# Shaping a minibinder against a bacterial DNA repair methyltransferase

An arginine projects from a helix of the target, a bacterial methylated-DNA--protein-cysteine methyltransferase. One turn along sits a methionine, so a positive charge and a nonpolar side chain lie next to each other in the site that this 72-residue minibinder covers.

Target sequence: MYYDSFESPLGKIHILADESGLRQLTLCLHHPVESCKQWKHSPKHLAQYKKQIIEFLKGERAKFDIPLAPDGTEFQHKVWQVLREIPYGETRSYADIAREIGNPQACRAVGMANNVNPIPLVIPCHRVIGSDGELTGYRYGLEIKQKLLTMEKNGG

Starting binder sequence: QENEYGFKSEEALEIAEKIRDRADELAKKYGVHPMDVYELLADVFKRLYKNEPEGALEEAEEIFAKWEAEQQ

In silico complex, binder last:
Amino acid sequence: MYYDSFESPLGKIHILADESGLRQLTLCLHHPVESCKQWKHSPKHLAQYKKQIIEFLKGERAKFDIPLAPDGTEFQHKVWQVLREIPYGETRSYADIAREIGNPQACRAVGMANNVNPIPLVIPCHRVIGSDGELTGYRYGLEIKQKLLTMEKNGG
Amino acid sequence: QENEYGFKSEEALEIAEKIRDRADELAKKYGVHPMDVYELLADVFKRLYKNEPEGALEEAEEIFAKWEAEQQ
Repeated sequence: MYYDSFESPLGKIHILADESGLRQLTLCLHHPVESCKQWKHSPKHLAQYKKQIIEFLKGERAKFDIPLAPDGTEFQHKVWQVLREIPYGETRSYADIAREIGNPQACRAVGMANNVNPIPLVIPCHRVIGSDGELTGYRYGLEIKQKLLTMEKNGG
Repeated sequence: QENEYGFKSEEALEIAEKIRDRADELAKKYGVHPMDVYELLADVFKRLYKNEPEGALEEAEEIFAKWEAEQQ
């Protein structure tokens, strides 16, 4: 496991990756970061991940070219894969996601899977909103969700 | 081994459903979207997805109590 922490327009970010790809991204506003003595601080190994994340947050990148290896259940992987298909600058409702995974009854379960997304920004859970267009909750707060959506509308 | 919603036991699913129902009730009571309450529960949901349901309902109720106190 390799890790790095760096400053960004949204504050400090922590990333965790291995040979399979990026495993976790944490927006470290006021939250403690998980740590393990066996993880290696490897800023040079993760430099391309950091570069793309910073470019995205500056509105200079719309698509990521980062291998992803999130841990999760089969249901979570289905949800997160559909999230990755939401184009930059677009949004979907929780009901849209439930239909796309083939279970239109799963809207509330989609909400839970969206909430525990281990790789925000790259898996774009911020692009999922309420059916009436309301922003709704976001694990890192509505202020950050609004900033991301506004950036994507202005970027491009 | 997981069920259709990603939980590895019926106990974890049942507890998750109770917590969601409670969150939905609170959202309705205070006029907010249910996802605004769900955002408080990420660590509880992670425990349930890992099939660690012991204490999860109690943790959720503590979170709800603190959140409600803030609504006054």

The arginine and methionine are target R108 and M112. Every target residue discussed is numbered 73 or above, and lower numbers belong to the binder. All structures and all effects of substitutions here come from computational prediction, not from measurement. Each mutant is compared with the baseline, the best design up to that point.

## Mutant 1

Q: What does M35->E do in the binder's second helix?

A: Predicted affinity is about the same, so the baseline stays. Methionine lies against target Y94, G111 and T136, whereas glutamate keeps only T136. Binder D36 loses a hydrogen bond to the G137 backbone and Y49 gains one to the A113 backbone, which may partly compensate.

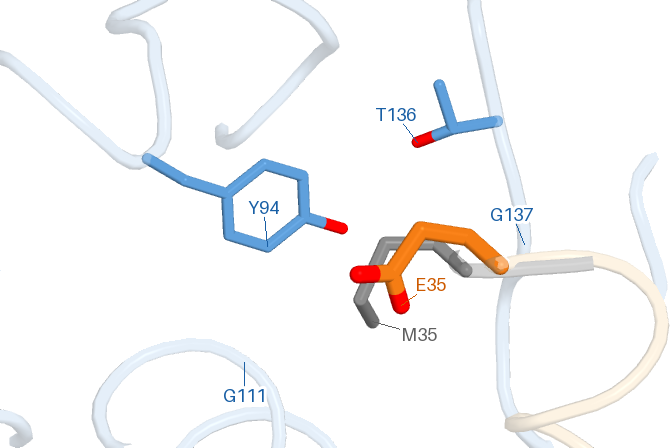
M35->E near target Y94, G111, T136 and G137, with the old side chain gray, the new one orange and target residues blue. Only one of the repeated predictions is pictured each time, with dashes for its possible hydrogen bonds; some don't hold up in repeat predictions, and the text doesn't count them.

## Mutant 2

Q: How does the binder's opening loop respond to E4->P?

A: The mutant ranks lower. E4 only grazes target F75, yet with proline the binder cannot be placed reliably. Proline restricts the backbone and may distort the loop, but the contacts alone do not explain the result.

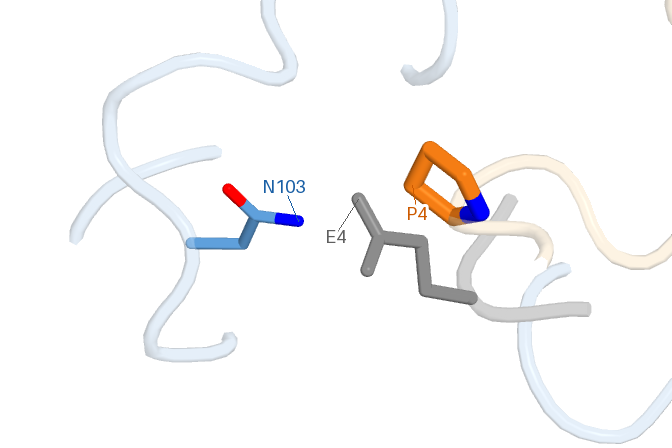
E4->P beside target N103.

## Mutant 3

Q: What follows from E2->Y, earlier in that loop?

A: It is disfavored by the calculation. E2 rests on target T73 and E74 and hydrogen-bonds to the backbone of E74 and F75. The mutant's position on the target is uncertain, so the loss of those bonds is only a plausible cause.

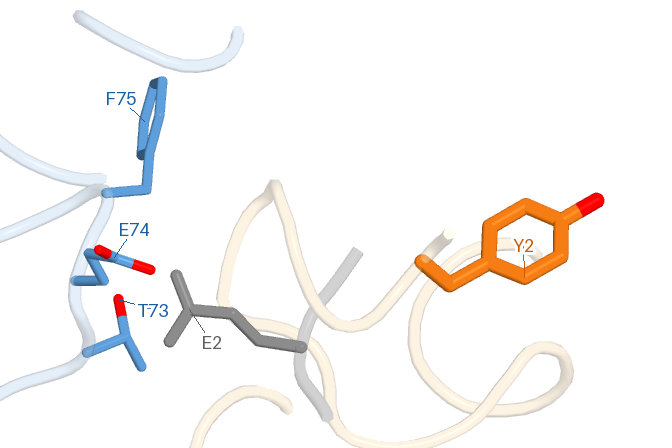
E2->Y laid onto the earlier design's pose, with target T73, E74 and F75.

## Mutant 4

Q: What happens with E4->H/F45->H, one histidine in the opening loop and one in the second helix?

A: The pair ranks lower, and the prediction settles on no clear binding mode. E4 has little contact with the target, while F45 leans on M112. A polar histidine may suit that methionine less well, but either substitution could be responsible.

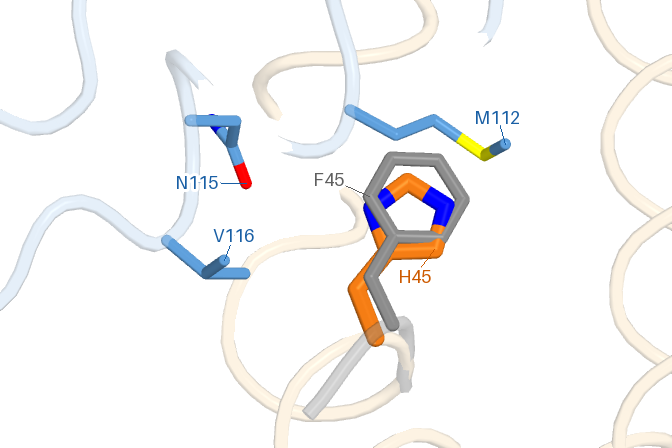
F45->H with target M112, N115 and V116.

## Mutant 5

Q: And E2->M, with a slender, flexible side chain?

A: Predicted affinity is lower, again without a dependable arrangement of the complex. Methionine removes a negative charge close to target E74, but it is a poor hydrogen-bond acceptor. Glutamate's bonds to the backbone probably outweigh that repulsion.

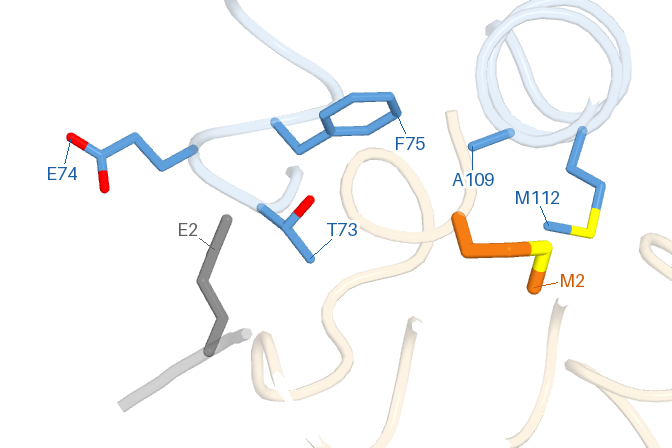
E2->M laid onto the earlier design's pose, with target T73, E74, F75, A109 and M112.

## Mutant 6

Q: How does D21->E/M35->Y fare, with a substitution in each of the first two helices?

A: It ranks about level with the starting design, which remains the baseline. Lengthening D21 to glutamate gives up its salt bridge to target R108. Tyrosine at 35 keeps Y94 and T136 and trades G111 for R108, and binder Y38 also settles against that arginine. A loss and a gain may cancel, though the pair does not separate them.

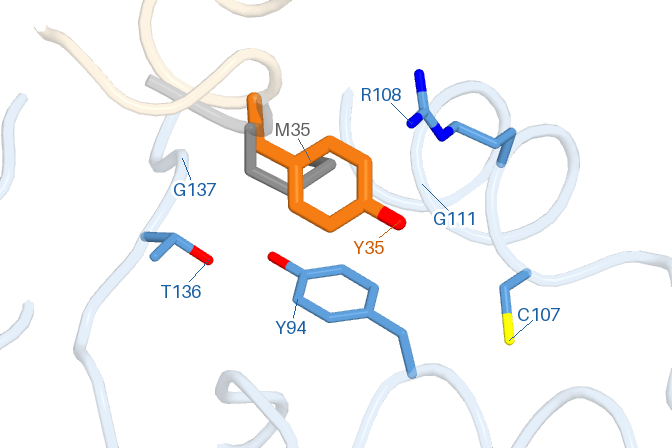
M35->Y among target Y94, C107, R108, G111, T136 and G137.

## Mutant 7

Q: What comes of R20->L in the first helix?

A: Predicted affinity is much higher, and this mutant becomes the baseline. R20 lies against target R108 and M112, bringing two positive charges together. Leucine touches the same two residues with no charge, so it probably relieves repulsion while offering methionine a nonpolar partner. Binder Y38 also gains packing against R108, and F45 against V116.

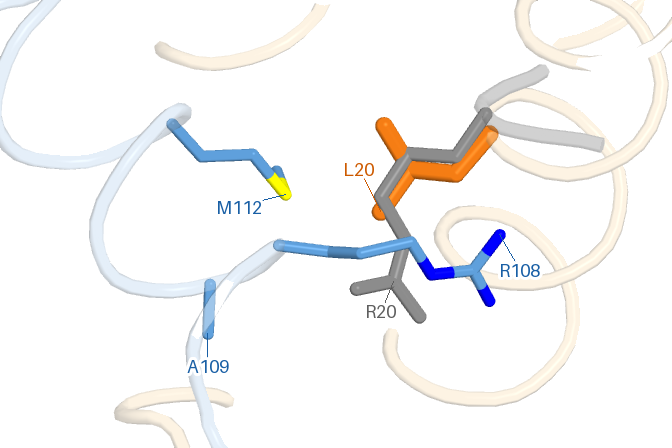
R20->L facing target R108, A109 and M112.

## Mutant 8

Q: With L20 in place, what is the effect of E2->N?

A: The calculation strongly disfavors it. Asparagine makes no lasting contact with the target, so the packing on T73 and E74 and both backbone hydrogen bonds disappear. Binder H33 gains a contact with Y94, without making up the difference. Polarity alone seems insufficient at position 2, where glutamate's reach and charge may both matter.

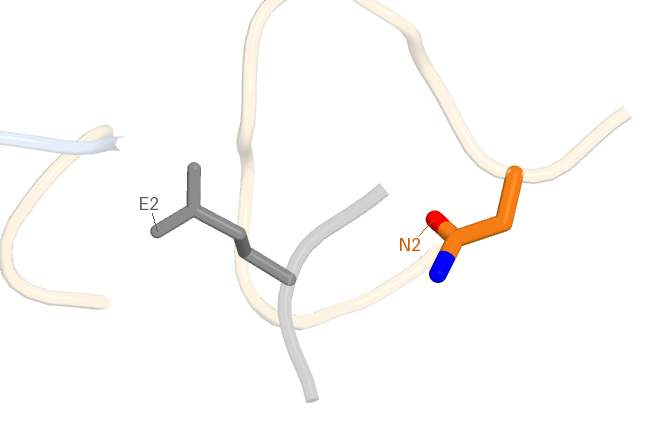
E2->N with the old binder laid onto the new pose and no target residue near enough to draw.

## Mutant 9

Q: Does E39->Y in the second helix change the ranking?

A: It ranks about the same and is not carried forward. Glutamate touches target G137 and hydrogen-bonds to the Y138 backbone. Tyrosine drops that bond, spreads across G137, Y138 and R139, and bonds to N115 through its own backbone. Binder H33 and Y38 gain contacts while F7 and F45 lose some, suggesting an even exchange.

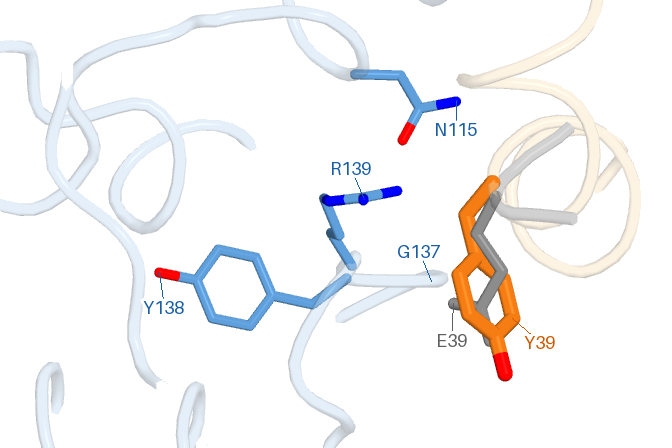
E39->Y alongside target N115, G137, Y138 and R139.

## Mutant 10

Q: What about A42->V, a turn further along?

A: Predicted affinity is essentially unchanged, and alanine stays. Its backbone hydrogen bond to target N115 gives way to valine's packing against N115 and R139, while binder F45 loses touch with N115. There appears to be room for a slightly larger side chain, but no net benefit.

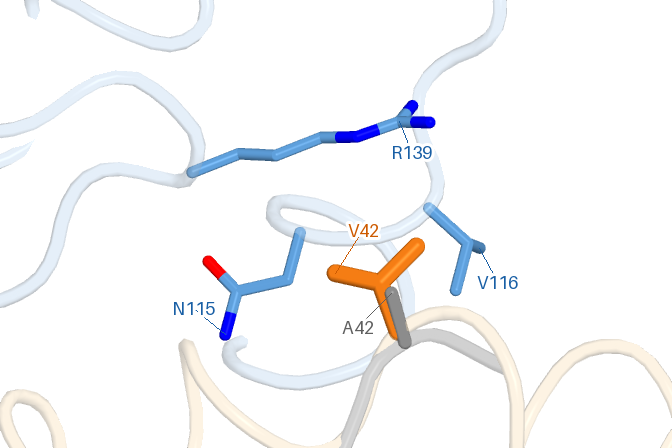
A42->V next to target N115, V116 and R139.

## Mutant 11

Q: What does removing a hydroxyl from the second helix, with Y49->F, do?

A: The mutant ranks lower. Phenylalanine retains tyrosine's contacts with target Q76, M112 and V116 and adds T73, so the contacts do not account for the drop. The hydroxyl may suit the partly polar surroundings near Q76.

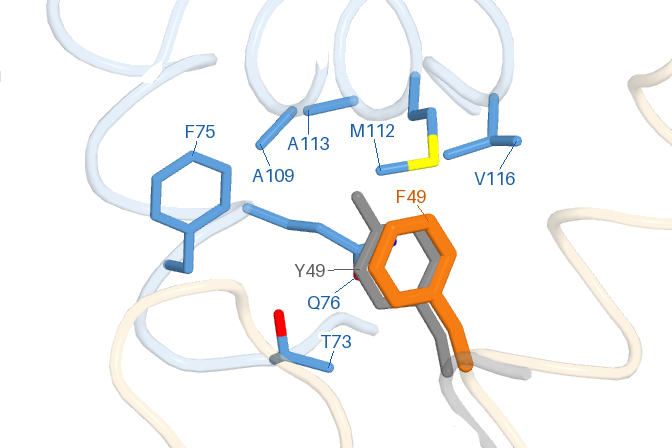
Y49->F with target T73, Q76, M112, V116 and their neighbors.

## Mutant 12

Q: How does E39->S compare with the baseline?

A: It is favored by the calculation, and S39 joins L20 in the new baseline. Serine sits against target G137 and Y138, without glutamate's hydrogen bond to the Y138 backbone in this model. Since tyrosine also removes the charge and brings no gain, serine's small size may be what suits this target loop.

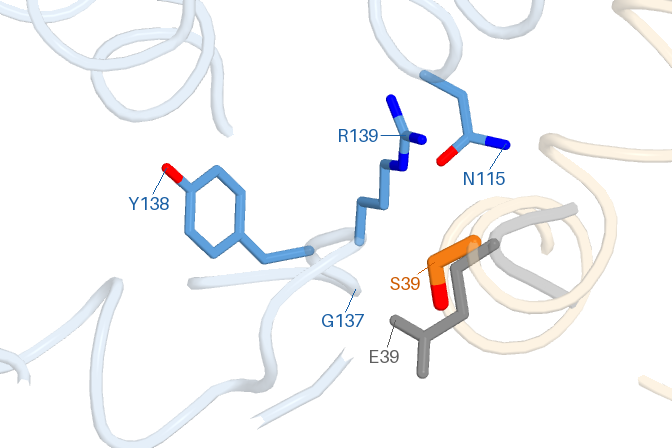
E39->S beside target N115, G137, Y138 and R139.

## Mutant 13

Q: What happens when Y49->W enlarges the ring?

A: Predicted affinity is lower. Tryptophan keeps target Q76, M112 and V116 and reaches T73, and binder Y38 gains M112. However, E2 loses its packing on E74 and its bond to the F75 backbone, and F7 leaves M112. The larger ring may crowd the binder's opening loop.

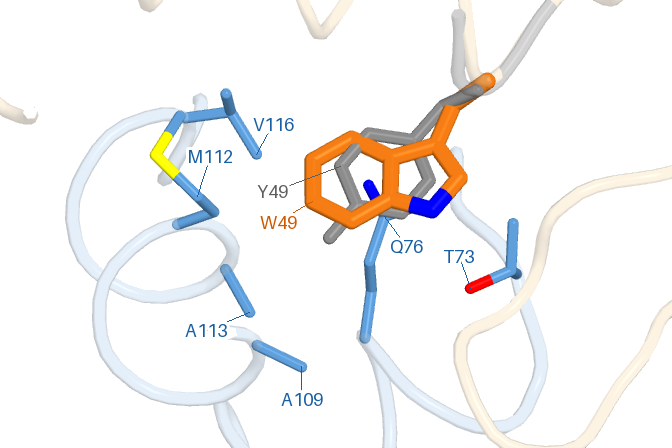
Y49->W among target T73, Q76, A109, M112, A113 and V116.

## Mutant 14

Q: Where does H33->D/F45->I rank, altering the second helix and the loop before it?

A: It ranks lower than the baseline. Aspartate at 33 keeps target T136 but loses Y94, and isoleucine at 45 keeps M112 and V116 but loses N115. Binder E4 gains a hydrogen bond to N103. Reduced coverage could explain the decline, but it cannot be assigned to one substitution.

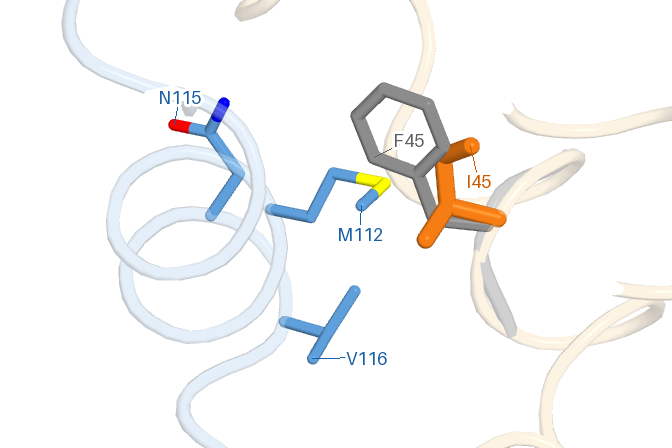
F45->I opposite target M112, N115 and V116.

## Mutant 15

Q: What results from Y5->L/D21->E, in the opening loop and first helix?

A: Predicted affinity is far lower. Y5 spans target F75, A106 and A109, whereas leucine reaches only A109. Glutamate at 21 merely brushes R108, where aspartate forms a salt bridge. D21->E also occurs in the neutral mutant 6, which points toward Y5->L as the larger cost, although M35->Y may mask a penalty there.

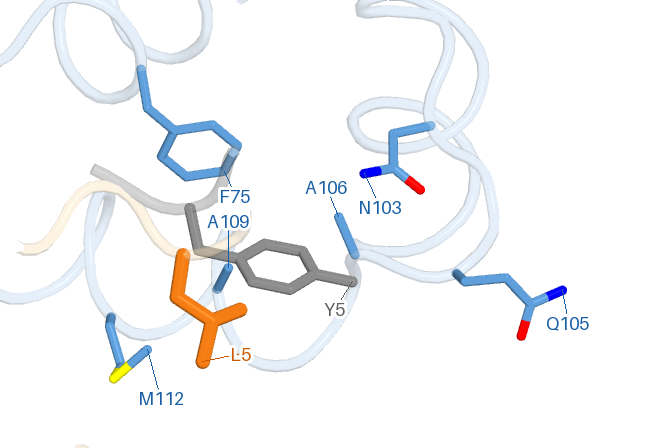
Y5->L near target F75, N103, Q105, A106, A109 and M112.

## Mutant 16

Q: What does the calculation make of H33->Q/F45->W?

A: It favors the pair, and both substitutions enter the baseline. Glutamine keeps target T136 and exchanges Y94 for E134. Tryptophan meets the same M112, N115 and V116 as phenylalanine, perhaps covering them more fully. Binder M35 gains packing on T136, and new hydrogen bonds link D36 to T136 and E4 to N103. Neither substitution can be credited alone.

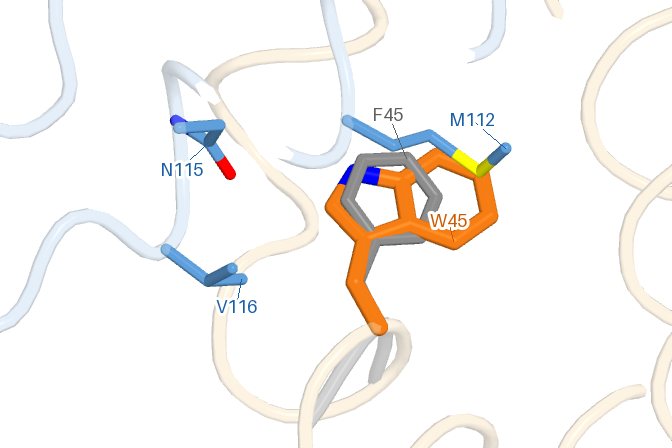
F45->W against target M112, N115 and V116.

## Mutant 17

Q: What if G6->D adds a side chain to the opening loop?

A: The mutant ranks far lower. Glycine hardly meets target T73 and F75, while aspartate hydrogen-bonds to T73 and the F75 backbone. Meanwhile binder E2 loses its contact with T73 and its bond to the E74 backbone. Aspartate seems to compete for E2's site, and the loop may also need glycine's flexibility.

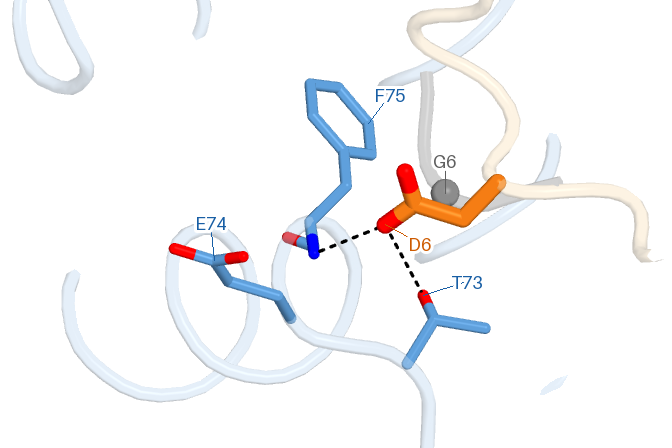
G6->D close to target T73, E74 and F75.

## Mutant 18

Q: How does S39->F/W45->I do, moving aromatic bulk along the second helix?

A: It is disfavored by the calculation. Phenylalanine extends beyond target G137 and Y138 to G111, N114, N115 and R139, but lacks the hydrogen bonds that S39 makes to N115 and Y138 in this baseline. Isoleucine at 45 loses N115. Binder D43 gains a salt bridge to R139, while Y5, A42 and Y49 each lose a contact. Both mutants containing I45 rank lower, which casts suspicion on it without isolating it.

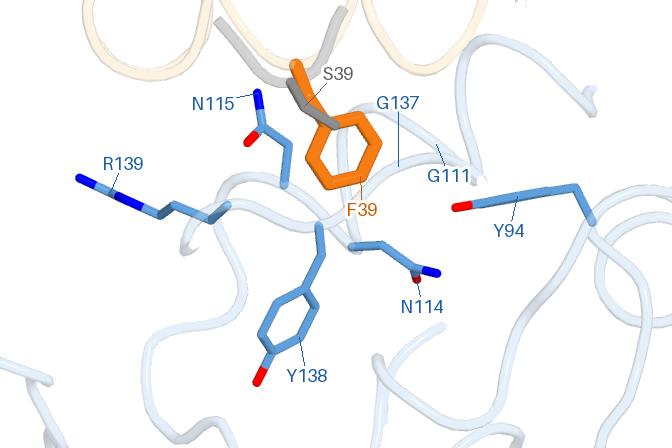
S39->F amid target Y94, G111, N114, N115, G137, Y138 and R139.

## Mutant 19

Q: What is the effect of L20->F in the first helix?

A: Predicted affinity is much lower. Phenylalanine touches target R108 and M112 just as leucine does, but binder E4 loses its bond to N103 and Y5 its contact with F75. The rigid ring may shift the binder enough to loosen its opening loop, so being nonpolar is apparently not sufficient here.

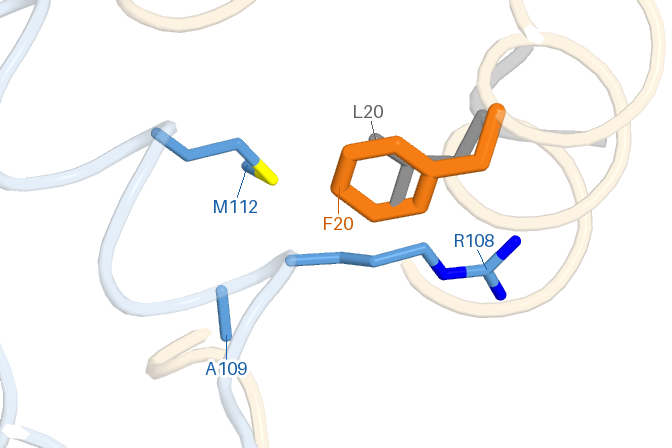
L20->F facing target R108, A109 and M112.

## What this target wants

The best design is mutant 16, which carries R20->L/H33->Q/E39->S/F45->W. It ranks far higher than the start, and its interface is predicted with confidence.

Final binder sequence: QENEYGFKSEEALEIAEKILDRADELAKKYGVQPMDVYSLLADVWKRLYKNEPEGALEEAEEIFAKWEAEQQ

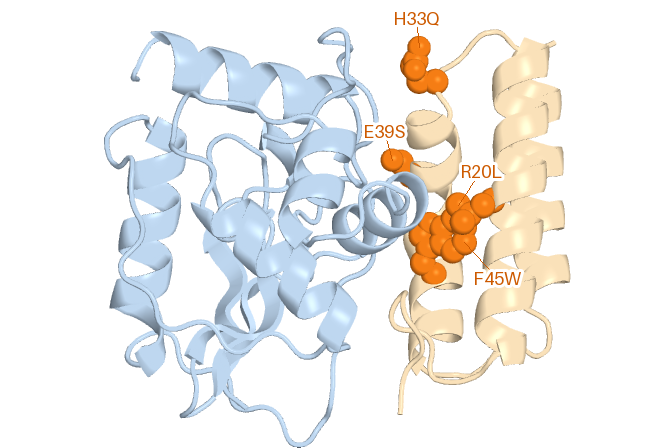
The whole final complex, with the target pale blue, the binder pale orange and the side chains that differ from the start as orange spheres.

Around target R108, the predictions favor leucine at binder position 20, with D21 and D24 supplying salt bridges and Y38 packing alongside. Both arginine and phenylalanine at 20 rank far lower. Target M112 is surrounded by F7, L20, W45 and Y49, the last two also covering V116. Tyrosine is preferred to phenylalanine or tryptophan at 49, and a large aromatic seems best at 45, though that evidence comes only from paired substitutions.

In the opening loop, the calculation favors glutamate at 2 for the backbone of target E74 and F75, glycine at 6, and probably tyrosine at 5, while disfavoring proline at 4. Along the target loop from E134 to R139, it favors a small serine at 39, with Q33, M35 and D36 gathered around T136. Positions 35 and 42 appear more tolerant. The changes to avoid, by these predictions, are a positive charge beside R108 and added side chains or bulk that displace the opening loop, even when they make new contacts of their own.